# A nanobody against a cyprinid cystatin-A-like protein

The target is a cystatin-A-like protein from the carp family (Cyprinidae), of which the sequence here may be a single domain.

Target sequence: MSNFGGWSDIKLFNPEVKRICFEVRPEIEKKIGTDFKIFIPVVYSSQLVAGKNYMFKVLVNVDGDGVCVHALIFQALPCDGGELIVTEIQYPKSVDDPLIPPEHLQK

Starting nanobody (VHH, 117 residues): QVQLQESGGGLVQAGGSLRLSCKASGIIVSQYITTWYRQAPGKERELVALITPFGPPYTVDSVKGRFTISRDNVQNTVYLEMNNLKPEDTAVYYCNALDFDTDPQYWGQGTQVTVSS

The predicted pose of the binder on its target:
Amino acid sequence: MSNFGGWSDIKLFNPEVKRICFEVRPEIEKKIGTDFKIFIPVVYSSQLVAGKNYMFKVLVNVDGDGVCVHALIFQALPCDGGELIVTEIQYPKSVDDPLIPPEHLQK
Amino acid sequence: QVQLQESGGGLVQAGGSLRLSCKASGIIVSQYITTWYRQAPGKERELVALITPFGPPYTVDSVKGRFTISRDNVQNTVYLEMNNLKPEDTAVYYCNALDFDTDPQYWGQGTQVTVSS
Repeated sequence: MSNFGGWSDIKLFNPEVKRICFEVRPEIEKKIGTDFKIFIPVVYSSQLVAGKNYMFKVLVNVDGDGVCVHALIFQALPCDGGELIVTEIQYPKSVDDPLIPPEHLQK
Repeated sequence: QVQLQESGGGLVQAGGSLRLSCKASGIIVSQYITTWYRQAPGKERELVALITPFGPPYTVDSVKGRFTISRDNVQNTVYLEMNNLKPEDTAVYYCNALDFDTDPQYWGQGTQVTVSS
């Protein structure tokens, strides 16, 4: 199965992806309008484009069944500056909500 | 010395159930993100379910509703309850523990689950 243009299987965060998630945390909080007390990256999926897209599931509240943010991040190629851009946020999400990328990116 | 010991695998007919256990020593399992992975022959290892130190579980879509991860802090053990098993669930199942803050990972040796039609 080819992942070119496709999204990866769901993966546990590693140190590199965790760094990216924490780097974009201020922008995520700004777009939602909330400073989260809990911010725990749980799982992600990624898509190779001209750059890289990430879909992050981040646990932000542990009360009850938990509350998550699903965030779409674009990482530009190094030759384009390597910038990280939060392109979409879905909030609130439950822990069990599937991590689904936007339809226009499901090629 | 940290050890994760999986058990509970075996041969089961489709529609059957198994309960996998991951007994930990050398760590307090409730302080780790504990994950079940599986690997079928010729395939990459894939995440199945995880439970965080705060307790909320997560299960991937392909097994949602059939598999349940849980933790017993007294026994220092994490479980994977597998119901309505299908032949495509056949794999070696691995337990993993990850300290989110310091990033050490520990792996068990795996337990074989074989689901016959």

The site spanned the target's N-terminal loop around Leu12, a helix carrying Lys18, strands bearing Ile40 to Val43 and Lys57, and loops around Val62 and Asp96. Numbering runs sequentially along each chain, not by an antibody scheme.

Nothing was measured: all structures were computed, and every outcome was inferred from them. At each step a script mutated the nanobody's parent sequence, meaning the leading design at that point.

## CDR1

Step 1, I28L, made no appreciable difference in silico. Neither isoleucine nor leucine at this CDR1 position kept a lasting contact with the target. The nanobody's Pro56 picked up target Gly66, but the parent sequence was retained.

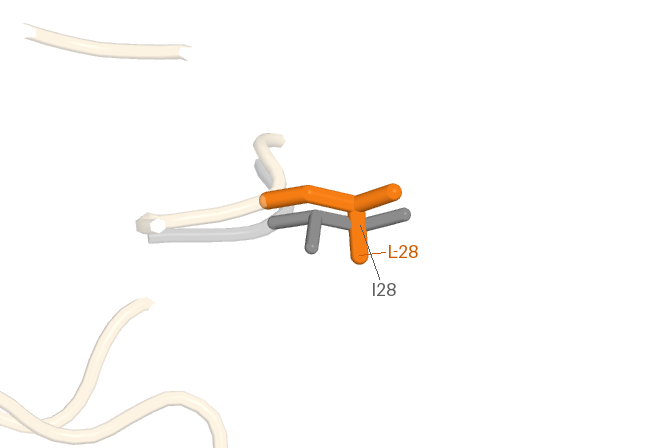
I28L with no target residue near enough to draw, in the close-up colours of gray for old side chains, orange for new and blue for the target. Only one of the repeated predictions is pictured each time, with dashes for its possible hydrogen bonds; the description keeps to bonds found in a majority of the models.

## CDR2 and the strand surface

In step 2, Y58T underperformed by a wide margin in silico and was dropped. Tyr58 of CDR2 had rested against target Ile10, Val43, Lys57 and Val95, whereas the threonine variant could not be placed reliably on the target. A short, polar side chain probably could not span this largely nonpolar patch as the ring did.

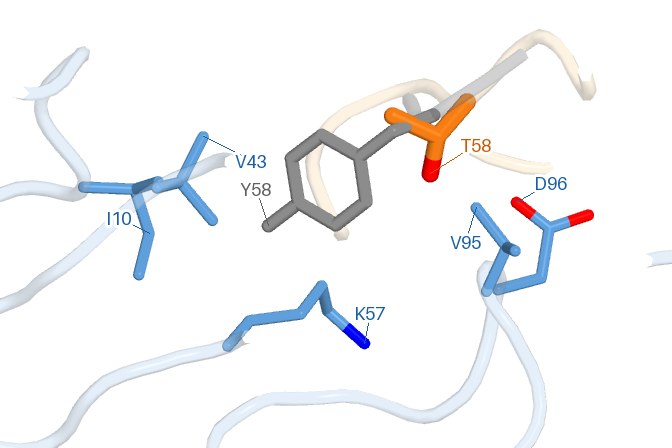
Y58T overlaid on the earlier design's pose, with target Ile10, Val43, Lys57, Val95 and Asp96.

Step 3, F54R/T59V/F100I, was predicted to diminish binding sharply and was discarded. In the parent sequence, Phe54 of CDR2 had covered target Ile40 and Val62, while Thr59 only grazed target Asp96. Phe100 of CDR3 had lain against target Lys18, Phe22 and Pro41, with a backbone hydrogen bond to Lys18. The variant had no trustworthy docked structure. Putting a charge beside nonpolar residues and removing two rings were plausible costs, but no single mutation could be blamed.

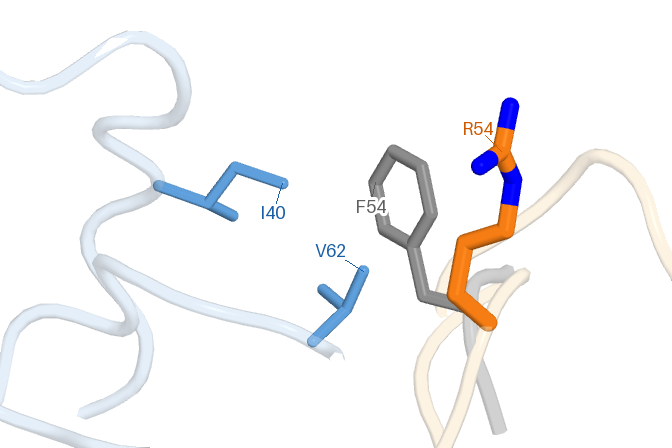
F54R overlaid on the earlier design's pose, with target Ile40 and Val62.

P57I, in step 4, outperformed the parent sequence in silico and replaced it. Both proline and isoleucine merely brushed target Val95 and Asp96. Elsewhere, the nanobody's Tyr37 gained contact with target Leu12 as its Leu98 lost it. The local contacts did not explain the gain, though removing proline may have relaxed the CDR2 backbone.

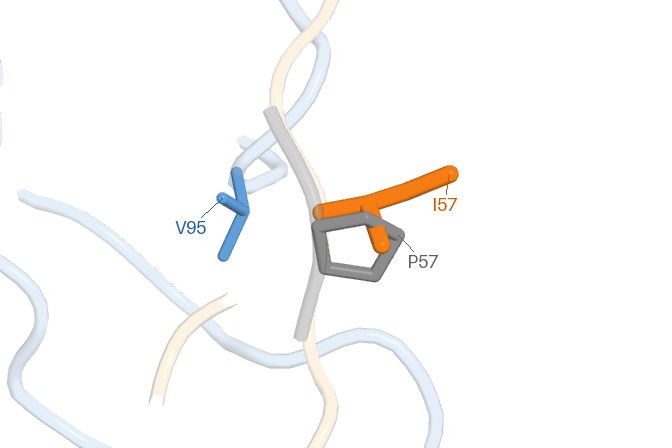
P57I beside target Val95.

Step 5, Y58F, left predicted binding about level and was not kept. Phenylalanine held tyrosine's partners and added target Asp96, while the nanobody's Leu98 returned to target Leu12. Taken with the threonine result, this suggested that the ring mattered and the hydroxyl was dispensable.

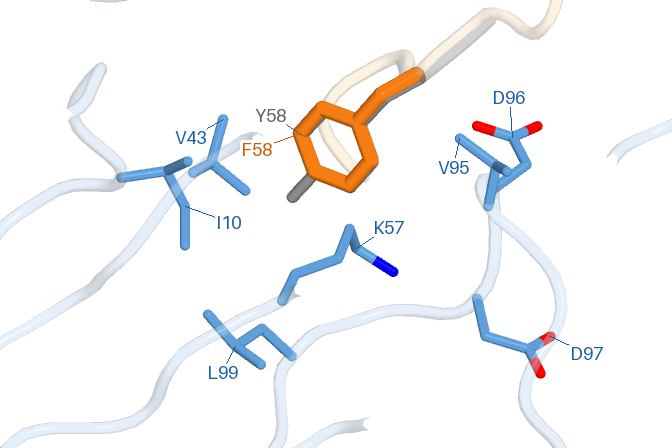
Y58F among target Ile10, Val43, Lys57, Val95 and Asp96.

For F54Y in step 6, the computed result was a tie, so Phe54 stayed. Tyrosine covered the same target Ile40 and Val62, and the nanobody's Leu98 again reached target Leu12. The patch apparently tolerated a hydroxyl without rewarding it.

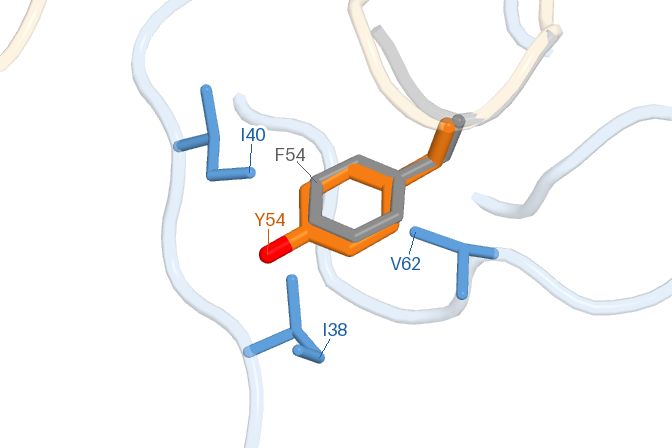
F54Y against target Ile38, Ile40 and Val62.

## The CDR3 flanks and CDR2

Step 7, P104V, was predicted to boost binding and was carried forward. This CDR3 position had no persistent target contact before or after, so the contacts offered no explanation. An indirect effect on the loop's shape was possible.

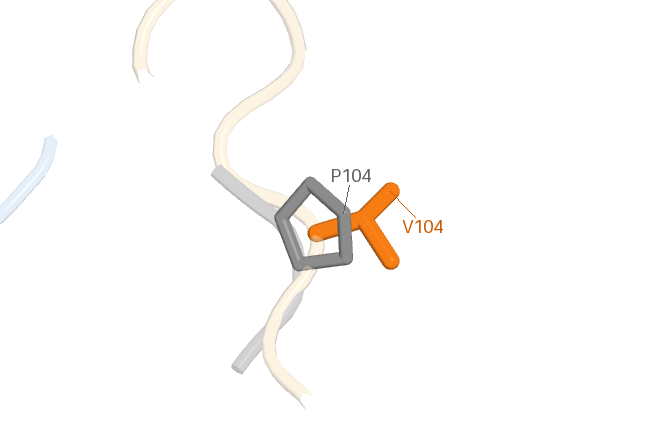
P104V, with no target residue within drawing range.

Step 8 repeated Y58F, now alongside Val104, and it performed on a par with the parent sequence in silico. Both rings met target Ile10, Val43, Lys57 and Val95, again suggesting little role for the hydroxyl. Tyr58 remained.

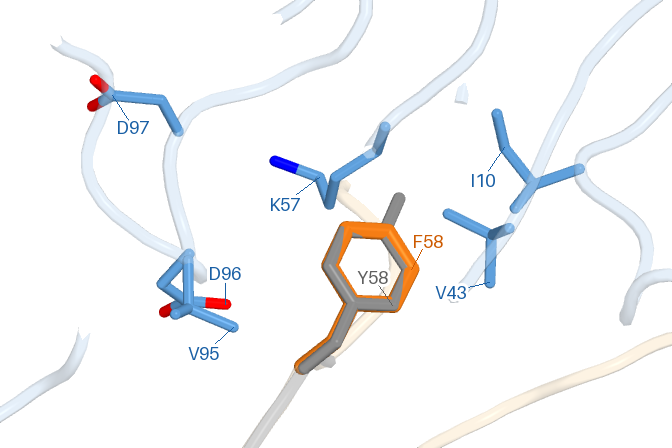
Y58F with target Ile10, Val43, Lys57, Val95 and Asp96 around it.

N96S, in step 9, had no clear effect on predicted binding and was set aside. The nanobody's Asn96, at the base of CDR3, had only skimmed target Leu12, and the shorter serine made no lasting contact. That marginal touch seemed to contribute little.

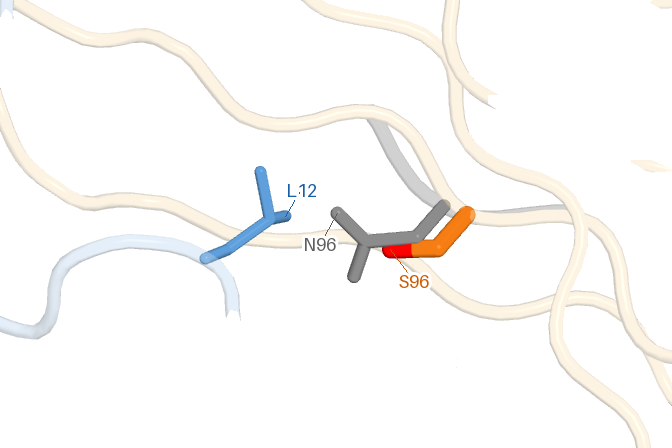
N96S near target Leu12.

In step 10, F54M matched the parent sequence in silico and was not adopted. Methionine kept target Val62 but gave up Ile40. A flexible nonpolar side chain could apparently stand in for the ring here.

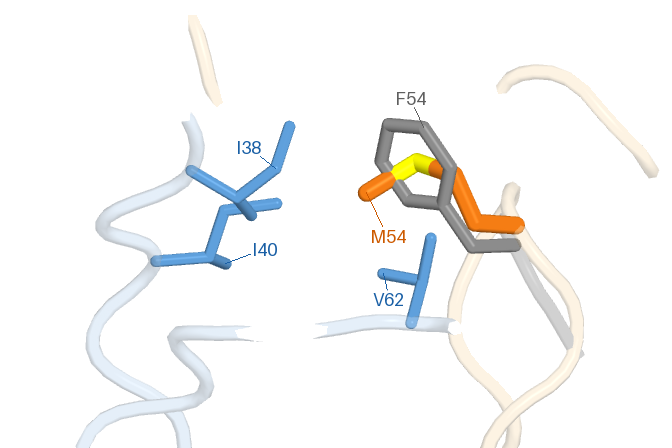
F54M next to target Ile38, Ile40 and Val62.

Step 11, I57T, outperformed the parent sequence in silico, and Thr57 was carried forward. Like isoleucine, threonine made only glancing contact with target Val95 and Asp96, but the neighbouring Tyr58 now reached target Asp96. A smaller side chain may have suited this rim position and let the ring beside it settle.

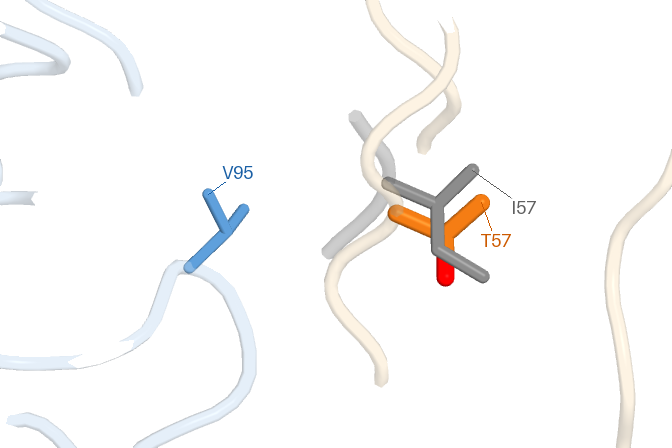
I57T alongside target Val95.

## CDR2 and CDR3 around target Ile40

P53M/P56M/F100H, in step 12, was predicted to boost binding and became the parent sequence. In CDR2, Met53 reached target Ile40, where proline had made no stable contact. Met56 kept proline's contacts with target Asp65 and Val95 and added Val62 and Gly66, while the nanobody's Phe54 gained target Leu59.

In CDR3, His100 retained target Ile40 and the backbone hydrogen bond to Lys18, but lost phenylalanine's close fit against Lys18, Phe22 and Pro41. The long, flexible methionines may have filled space that prolines could not, although the three mutations were never separated.

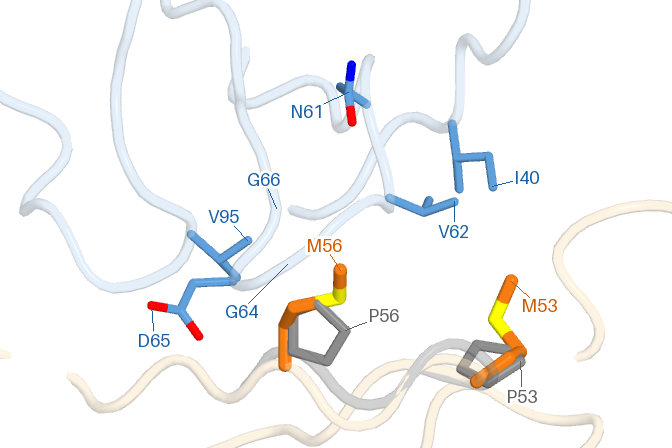
P56M and P53M with target Ile40, Val62, Asp65, Gly66 and Val95.

## CDR3 at the helix, CDR2 at the Asp96 loop

Step 13, D101P, was neutral in silico and was not retained. Asp101 of CDR3 had formed a backbone hydrogen bond with target Lys18, which proline only grazed. That bond appeared expendable, perhaps because the nanobody's His100 and Asp103 also engaged the lysine.

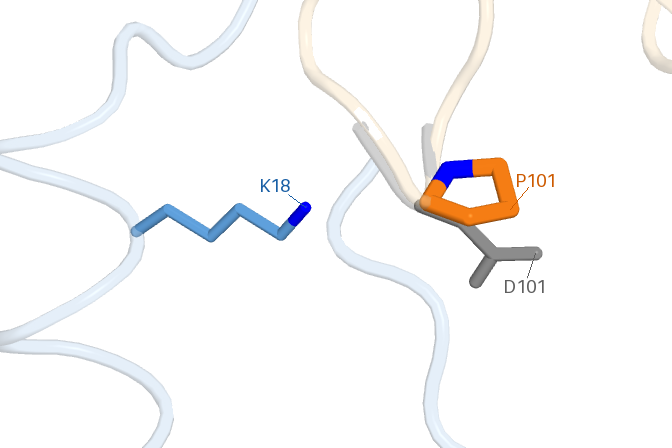
D101P beside target Lys18.

In step 14, T57V/H100F/D103P underperformed in silico and was dropped. Val57 stayed as peripheral as threonine. Phe100 kept the backbone hydrogen bond and spread over target Phe13, Lys18, Phe22, Ile40 and Pro41. Pro103 still met target Pro15 but lacked aspartate's salt bridge to Lys18.

The nanobody's Ile33 gained target Phe13, and its Leu98 gained Leu12 and Phe13. Meanwhile its Tyr37 lost target Leu12 and its Tyr58 lost Val95. The broader nonpolar contact may have failed to repay the missing charge pair, but this was not isolated.

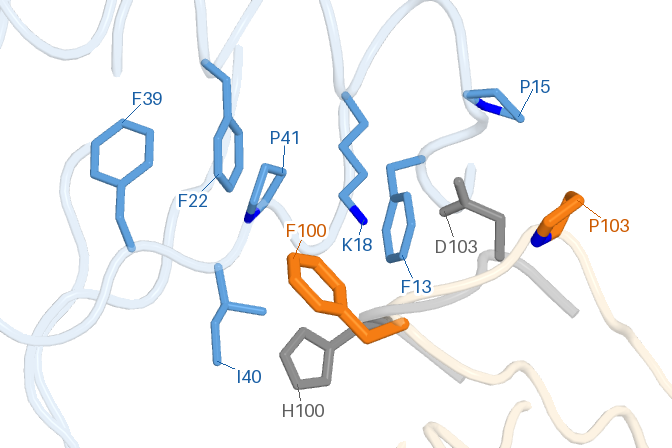
H100F and D103P facing target Phe13, Pro15, Lys18, Phe22, Ile40 and Pro41.

L98Y, in step 15, left predicted binding essentially unchanged, and Leu98 stayed. This CDR3 leucine had lightly touched target Leu12 and Phe13, whereas tyrosine sat firmly against Leu12. With the nanobody's Tyr37 and Leu47 already near that residue, further cover may have added little.

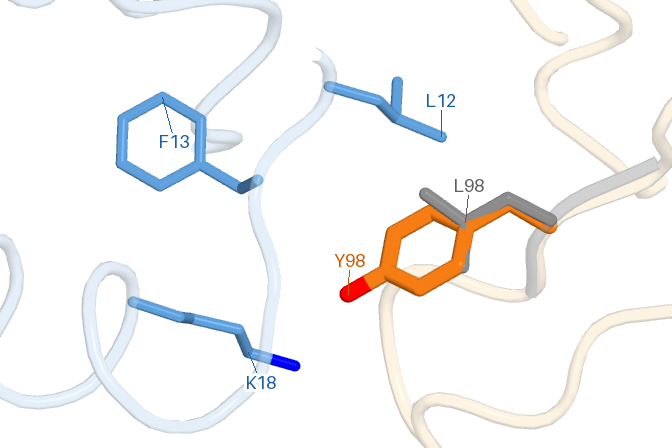
L98Y near target Leu12, Phe13 and Lys18.

Step 16, T57V/Y58W/D103F, was predicted to diminish binding greatly and was discarded. Val57 again only brushed the target. Trp58 kept target Ile10, Lys57 and Asp96 and hydrogen-bonded to the Asp97 backbone, but lost Val43 and Val95. Phe103 lay along target Phe13, Asn14, Pro15 and Lys18 without the salt bridge.

Target Asp96 also lost its backbone hydrogen bond with the nanobody's Thr59 and its salt bridge with Lys64, although the nanobody's Leu98 gained target Leu12. The bulky indole may have shifted CDR2, compounding the loss of Asp103, but the individual effects were unresolved.

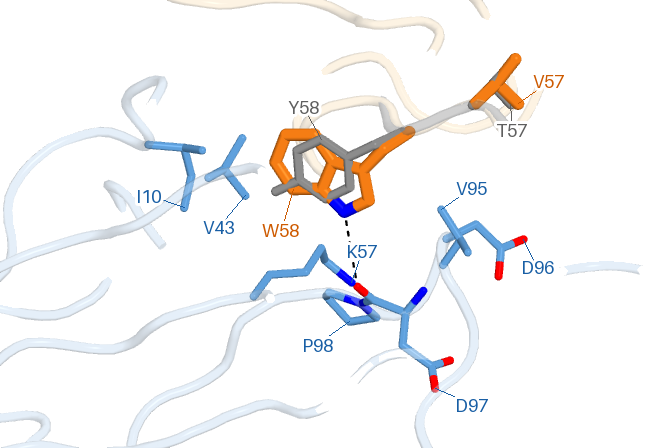
Y58W and T57V with target Ile10, Val43, Lys57, Val95, Asp96 and Asp97.

## CDR2 beside target Val95 and Val42

T57A, in step 17, came out even with the parent sequence in silico, so Thr57 remained. Alanine skimmed target Val95 and Asp96 just as threonine had. The earlier gain over isoleucine therefore probably reflected reduced bulk more than the hydroxyl.

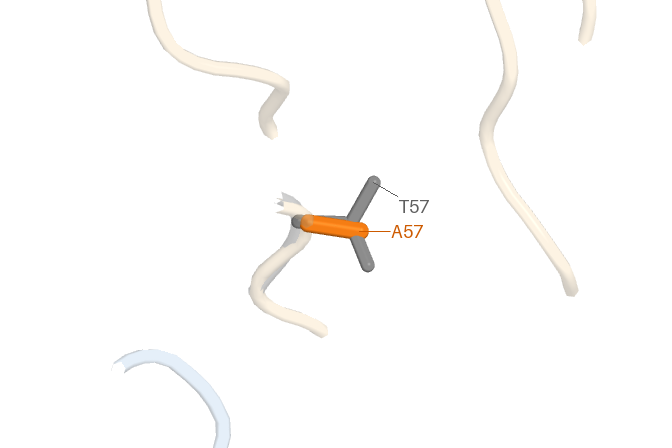
T57A, with no target residue close enough to appear.

Step 18, L50M, underperformed in silico and was not kept. Both side chains at this CDR2 position rested on target Val42, so the contacts did not account for the drop. Branched leucine may have fitted more snugly than flexible methionine.

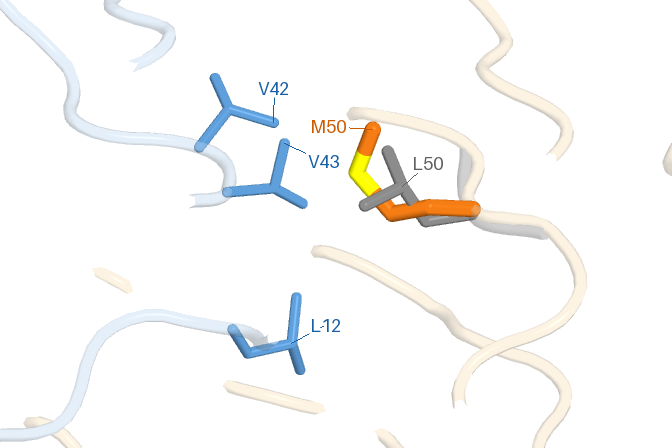
L50M with target Leu12, Val42 and Val43.

## The resulting design

The best design was the one from step 12, carrying P53M/P56M/P57T/F100H/P104V relative to the start. It outperformed the starting nanobody by a wide margin in silico, and its interface was predicted with confidence.

Final sequence: QVQLQESGGGLVQAGGSLRLSCKASGIIVSQYITTWYRQAPGKERELVALITMFGMTYTVDSVKGRFTISRDNVQNTVYLEMNNLKPEDTAVYYCNALDHDTDVQYWGQGTQVTVSS

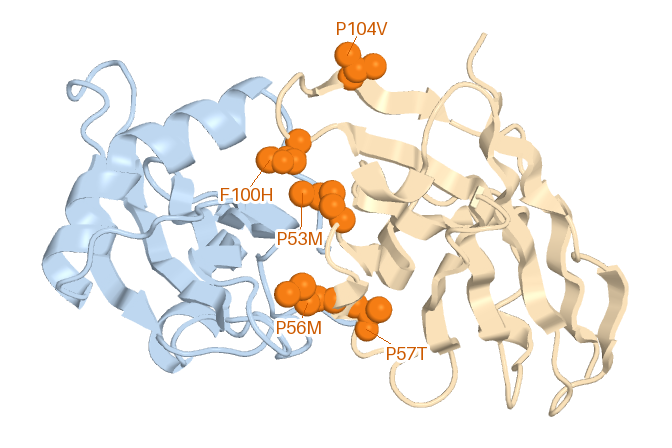
The whole final complex, with the target pale blue, the nanobody pale orange and the side chains that differ from the start as orange spheres.

## What the predictions favored

The predictions favored a CDR2 that covered the target's nonpolar strand surface. Nanobody position 58 called for tyrosine or phenylalanine over target Ile10, Val43, Lys57 and Val95. Position 50 preferred leucine to methionine against target Val42. Position 54 accepted phenylalanine, tyrosine or methionine near target Val62, and framework Tyr37 and Leu47 covered target Leu12.

Small residues, threonine or alanine, did best at 57, and valine did better than proline at 104. Methionines at 53 and 56 with histidine at 100 were favored as a set.

Charge pairs flanked this surface: nanobody Asp103 with target Lys18, and nanobody Lys64 with target Asp96. Both looked worth preserving, though neither was tested alone.

The predictions argued against threonine at 58 and methionine at 50. Arginine at 54, tryptophan at 58 and replacements for Asp103 also warranted caution, although they appeared only in combinations that underperformed in silico.